The starting design is a 93-residue helical minibinder with a glycine-rich tail, modelled against the peptidyl-lysine N-acetyltransferase YiaC from Methanimicrococcus.

Target: MRNILPIMIEKANPDEMNEIAELWLKTNLTGQIFIPETYWKNRLKDVKKMLPDSDIYVFKENSKIYGFIGIVENRYVAGLFTDQKSQGKGIGKQLVEFCQKKYDYLELDVYVKNTRAVNFYLKNGFVVDSEKTDDETGEPEYRMRWKK

Starting binder: MMTVDELLDELRRLFDEEAFDELFAFIDRVFDDYEDEDFRRFLRAVRRLVLAALDRYGRSEDDAERARRYRRLARRVGLAAFGPGGGGAAAAN

Co-folded model of the target and the binder:
């Protein structure tokens, strides 16, 4: 056991997709309150359908998922979500660092009003690349990127 | 019902023509009618085309409507994340 760290982060199993989708819904409903709740609920079906084509990495403790990060096309961070009760435990940083070891380039969009997420990505080596308005919500978004 | 290869051919045609309204409708039908690996092959192909188009046109101020159309496609296929602001509400730790 010497020099072996516990593996807290692993690729999601296909049978975990419903749990991941529920975490996705819960975290957006509580963390993006400037977006109507119906927006998230109406998209749950399509999100569930798209999840299997993502590289999804989960943070697990005692067989429960407390966070996940999804990567699409080996470059786009489609989502990074941590359970609200587990926030402040560095789960998000561990998930991002895991992906920064696997990928040479990452990019994402984040709402300008989600200042906590913007500051998190800045602290983890991402830079703001541009700003655009999300046509569906009317909310401004940053495009952010990171390069190894 | 089209085979996935026929779907990919039609996708490429609509994309090359920039037939955006027809392309959105086509994508919606595939979301409704296809499952599992056939859907995933289609989704992968759309995402690759959209990423290439975003890299080429996504910052164009001279053709803002084209850029807007490709950004809408990106959102439709999950490149604007599993929802708007793909960096997630819970990214703060």

The binder's third helix lies across target M50 and forms salt bridges with target D53, E73 and R75. Its fourth helix offers arginines to an acidic patch around target D134, and its tail threads between target W24, A78 and D109.

Nothing here is measured; all structures and binding effects are computational predictions. Each mutant edits the template, the best binder so far.

## Mutant 1

Should we worry that L43M+R71K+A89K might harm binding?

Result: Yes, binding is predicted to worsen. Binder M43 loses leucine's packing on target M50, while K71 stays against target K132, positive beside positive. In the tail, K89 settles on target T27. Lost packing or repulsion could be responsible, and the template stays.

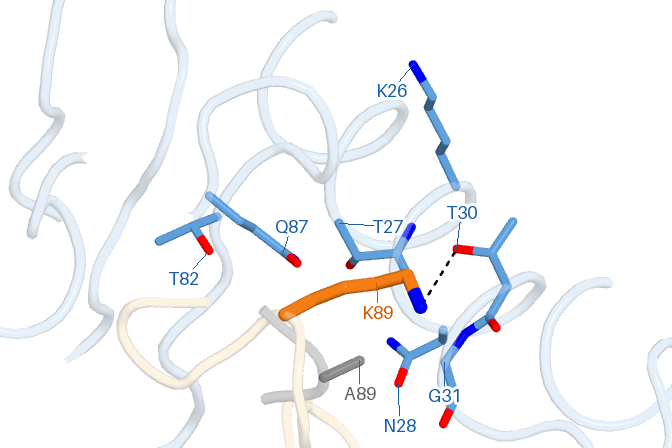
A89K near target T27, N28 and T30, with the old side chain gray, the new one orange and target residues blue. Here and below, any dashes link polar atoms that lie close in one sampled model; the description keeps to bonds found in a majority of the models.

## Mutant 2

Would L43V+R44T+G87V bind more weakly than the template, or more strongly?

Result: Probably neither; the predictions are roughly equal. The shorter V43 leaves target M50, and binder positions 44 and 47 lose their salt bridges to target D53. V87 trades backbone hydrogen bonds for packing on target G31. The contacts don't explain why these losses cost so little. The edits are not kept.

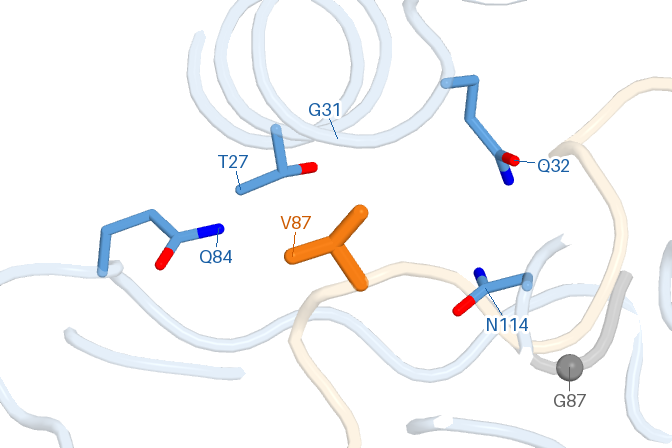
G87V near target T27, G31 and Q32.

## Mutant 3

Is binding enhanced by R59P+G85M+N93Q?

Result: Yes, predicted binding is enhanced. P59 gives up a salt bridge to target D129, but in a shifted pose M85 packs on target A117 and Q93 on target F120. Methionine offers a nonpolar side chain where glycine had none, which may outweigh the lost charge pair. This becomes the template.

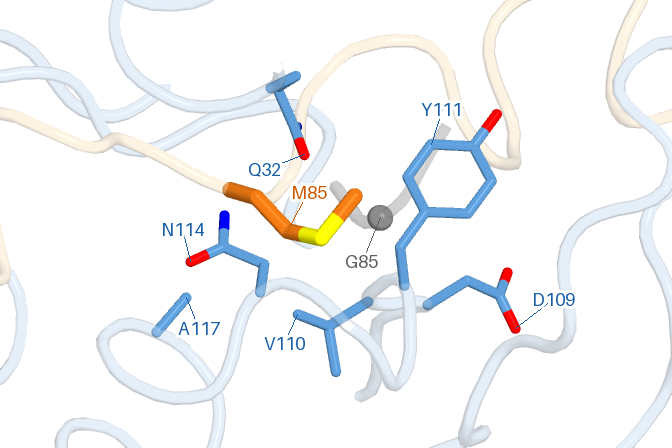
G85M near target D109, Y111 and A117.

## Mutant 4

Should L79A+M85A+G88E be considered a downgrade?

Result: Yes, a predicted downgrade. A79 barely reaches target V72 and Y76, where leucine packed. A85 exchanges packing on target A117 for a backbone hydrogen bond to target D109, and E88 meets target Q84 as the pose moves. Trimming two hydrophobic side chains is the likely cost, so we keep the template.

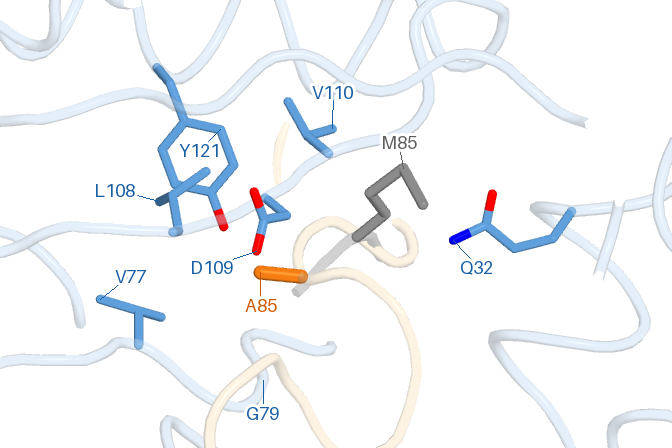
M85A near target G79, D109 and V110.

## Mutant 5

How does R40L+L79F+G88N affect the favourability of binding?

Result: It goes up in the prediction. With the pose adjusted, F79 keeps leucine's contacts with target V72 and Y76 and adds E73, plausibly because a broad ring covers more surface. L40 retains target P52, a natural nonpolar partner, but releases D53. N88 gains packing on target F120. All three edits carry forward, sharing the credit.

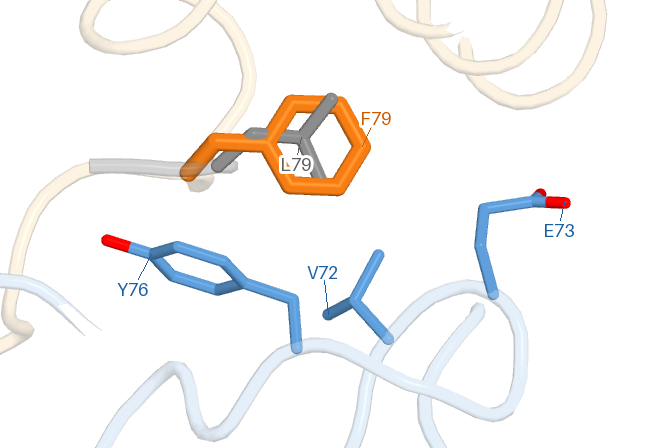
L79F beside target V72, E73 and Y76.

## Mutant 6

Is there reason to fear that R76P+A80D+A91L wrecks binding?

Result: Yes, binding is predicted to worsen sharply. P76 loses the salt bridge to target D46, and proline, lacking a backbone NH, may distort the fourth helix. D80 gains a backbone hydrogen bond to target Y76, and L91 moves from target Q87 to Q84. The pose shifts, and binder F82 loses its hydrogen bond to target W24. The template stands.

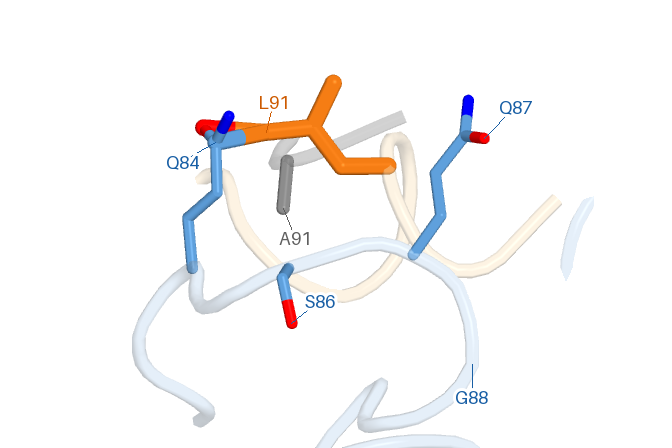
A91L near target Q84, S86 and Q87.

## Mutant 7

Would L40I+R47A+R71Y bind more weakly or more strongly?

Result: Far more weakly, most likely, and no reliable pose is predicted. In the template, which we keep, binder L40 rests on target P52 and R71 on target K132. Binder R47 grips target D53 through both a salt bridge and a hydrogen bond. Alanine can do neither job, making R47A a suspect, though it is not tested alone.

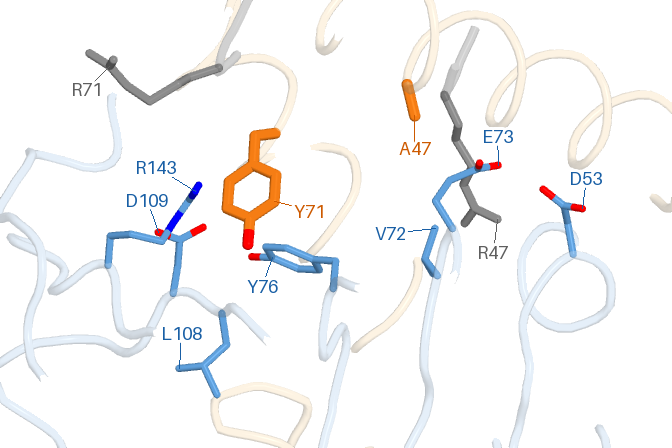
R47A and R71Y laid onto the earlier pose, with target D53, V72 and E73.

## Mutant 8

Does R68K+F79V+M85L enhance binding?

Result: No, predicted binding is essentially unaltered. K68 preserves the salt bridge to target D135. The small V79 holds target V72 but loses E73 and Y76. In a shifted pose, L85 packs on target W24, A78 and F81, whereas the template's methionine now lies on G79, L80 and F81. Gains may offset losses, and the template is unchanged.

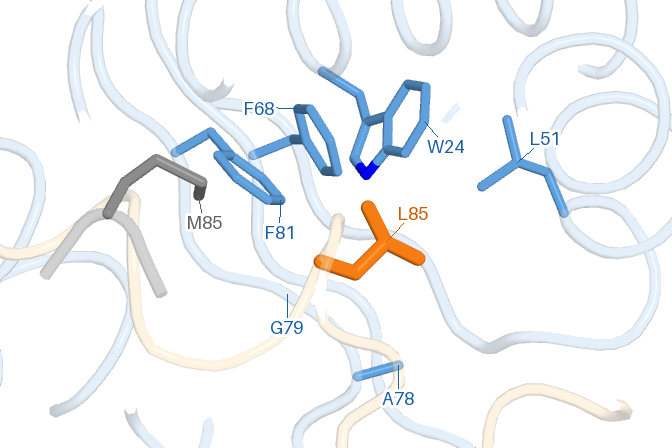
M85L near target W24, A78 and F81.

## Mutant 9

Is E35L+L43V+D55N a downgrade from the template?

Result: Yes, a large predicted downgrade, with no trustworthy pose. The edits remove the acids that pair with target K49 and R75, and shorten the side chain on target M50. Since mutant 2 tolerates L43V, albeit in different company, the lost charges seem the likelier cause. Nothing carries forward.

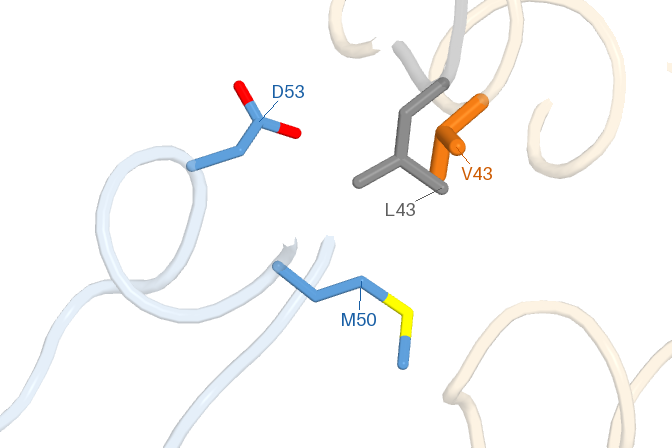
L43V beside target M50 and D53.

## Mutant 10

What does A80F+G83P+G87A do to the favourability of binding?

Result: It is predicted to go down. F80 packs on target Y76, D109 and R143, far more than alanine reached. P83 gains a backbone hydrogen bond to target Q32, and A87 stays peripheral. However, binder F82 and P84 lose packing on target F81 and Y111, respectively. Replacing two glycines may restrict the tail's fit. The template stays.

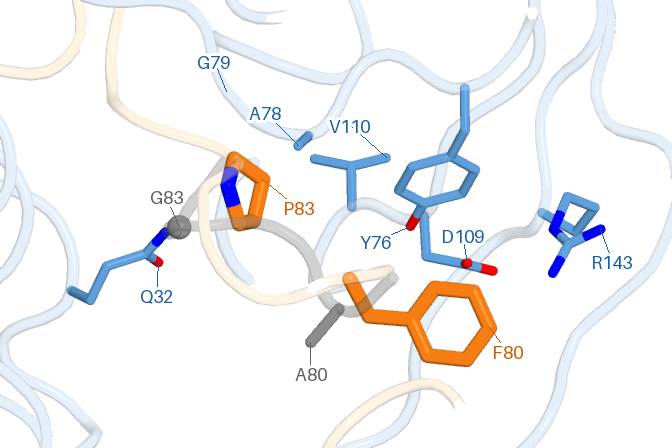
G83P and A80F near target Q32, Y76, D109 and R143.

## Mutant 11

Should we worry about what F39L+R71L+R75A does to binding?

Result: Yes, predicted binding is much worse, and the pose cannot be placed with confidence. Binder F39 normally covers target K49 and M50, R71 lies on target K132, and binder R75 pairs with target D134 and E141. Losing the ring, the charges or both could explain this. We retain the template.

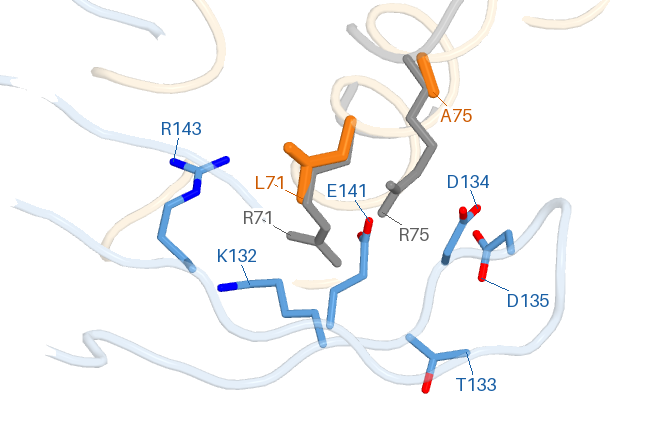
R75A and R71L laid onto the earlier pose, with target K132, D134 and E141.

## Mutant 12

Is E61D+F79Y+G83W the weaker binder or the stronger?

Result: Weaker, the prediction says. Binder position 61 has no lasting contact either way, and Y79 reproduces phenylalanine's contacts. W83 packs on target L51 and A78, while binder F82 loses its hydrogen bond to target W24. Tryptophan may crowd its neighbour, although mutant 8 loses that bond without a net penalty. The template holds.

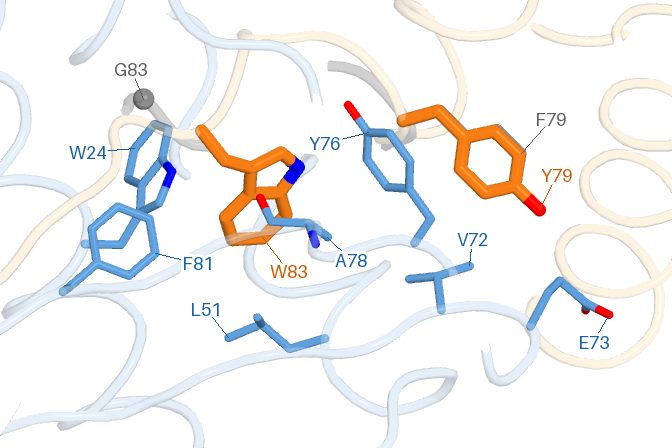
G83W and F79Y near target L51, V72, Y76 and A78.

## Mutant 13

Is binding enhanced by D32Q+F82M+G83S?

Result: Yes, it is predicted to be enhanced. M82 keeps backbone hydrogen bonds to target W24 and N28 and packs on W24 and W40, giving up phenylalanine's contacts around target A78. S83 takes over there, hydrogen-bonding to the A78 backbone and packing on target G79 and F81. Flexible methionine and small serine may share this space better. Binder Q32 makes no lasting contact, where aspartate only grazed target K49. This is the new template.

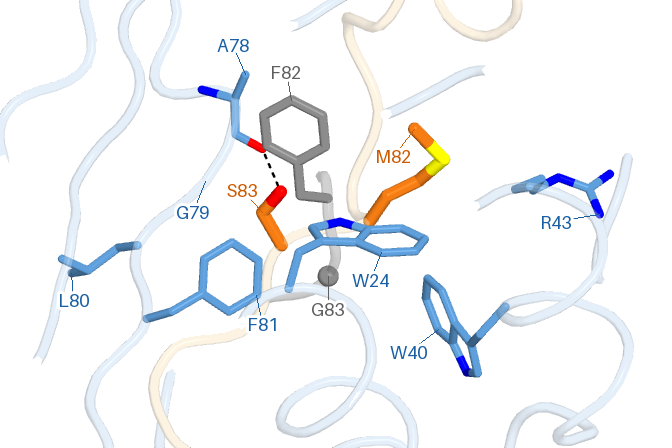
F82M and G83S among target W24, W40, A78 and F81.

## Mutant 14

Should Y34H+G78R+Q93E count as a downgrade?

Result: Yes, a steep one in the prediction. H34 keeps the backbone hydrogen bond to target K49, and E93 gains a salt bridge to target K123. R78, replacing a barely engaged glycine, pairs with target E73 but sits near the like-charged target R143. The pose shifts: binder R48 loses E73 and F79 leaves target Y76. The new arginine appears to displace established contacts, and the edits are dropped.

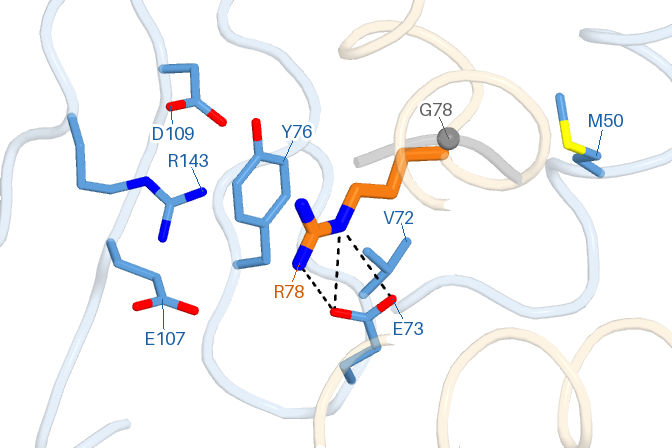
G78R near target E73, Y76 and R143.

## Mutant 15

How is the favourability of binding affected by L43F+V77L+A89Q?

Result: It is predicted to fall steeply, leaving no dependable pose. In the template, binder L43 packs on target M50, V77 brushes that same residue, and A89 grazes target R116. Two larger side chains may overcrowd M50, but without a pose that remains a guess. The template is retained.

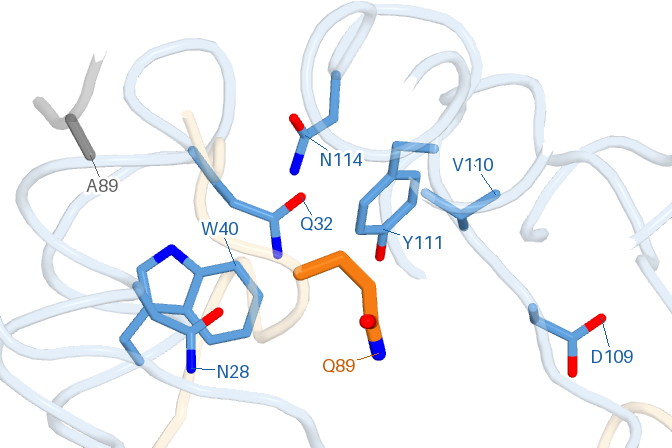
A89Q laid onto the earlier pose, near target N28, Y111 and N114.

## Mutant 16

Should we worry that F39I+L40I+G87L might wreck binding?

Result: Yes, binding is predicted to worsen greatly. I39 loses target M50 and hardly reaches K49, and in the shifted pose binder Y34 and E35 also lose their bonds to target K49. I40 still packs on target P52, while L87 remains peripheral. The ring at binder position 39 probably supports this whole edge. The template stays.

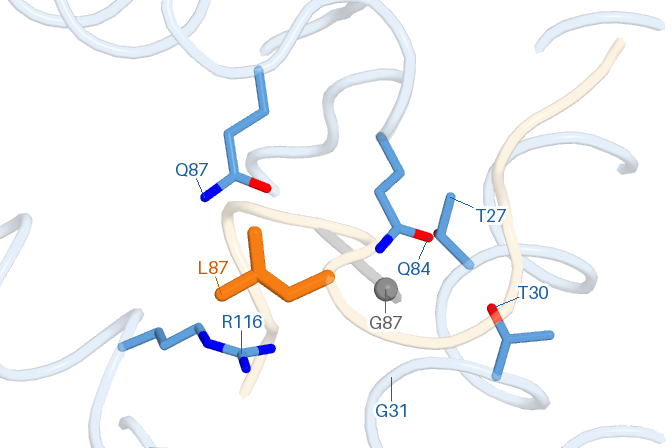
G87L near target T27, T30 and R116.

## What the target wants

The best design is mutant 13, which also carries the edits of mutants 3 and 5. It has a confidently modelled interface and is predicted to bind far better than the start.

Final binder: MMTVDELLDELRRLFDEEAFDELFAFIDRVFQDYEDEDFLRFLRAVRRLVLAALDRYGPSEDDAERARRYRRLARRVGFAAMSPMGGNAAAAQ

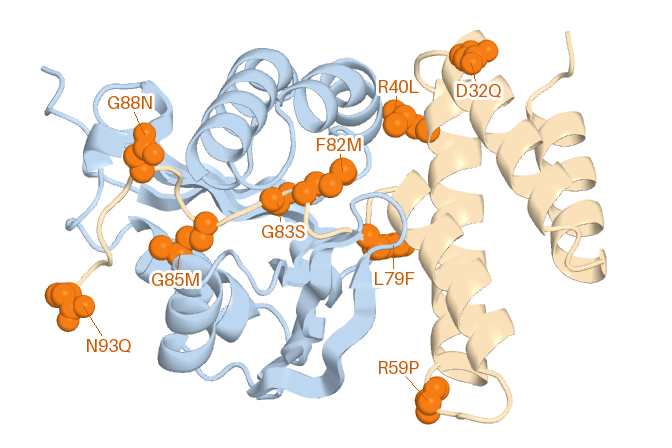
The final complex, with the target pale blue, the binder pale orange and side chains that differ from the start as orange spheres.

Because edits always come in threes, these preferences are inferences. On the helical face, the predictions favor hydrophobic cover for target M50 from binder F31, F39 and L43, with L40 on target P52. They also favor complementary charges: binder E35 and D55 opposite target K49 and R75, and binder R47, R48, R75 and R76 opposite target D53, E73, D134 and D46, respectively.

In the tail, they favor a sizeable hydrophobic residue such as F79 on target V72 and Y76, and methionine at binder position 82 against target W24 and W40. Position 83 appears to suit a small hydrogen-bonding serine, and position 85 a nonpolar methionine or leucine.

The predictions argue against losing the binder's F39 ring, stripping its central charges, putting proline in its fourth helix, or adding bulk at its positions 43, 78 and 83. Extra contacts appear to help little when they displace those already holding the binder in place.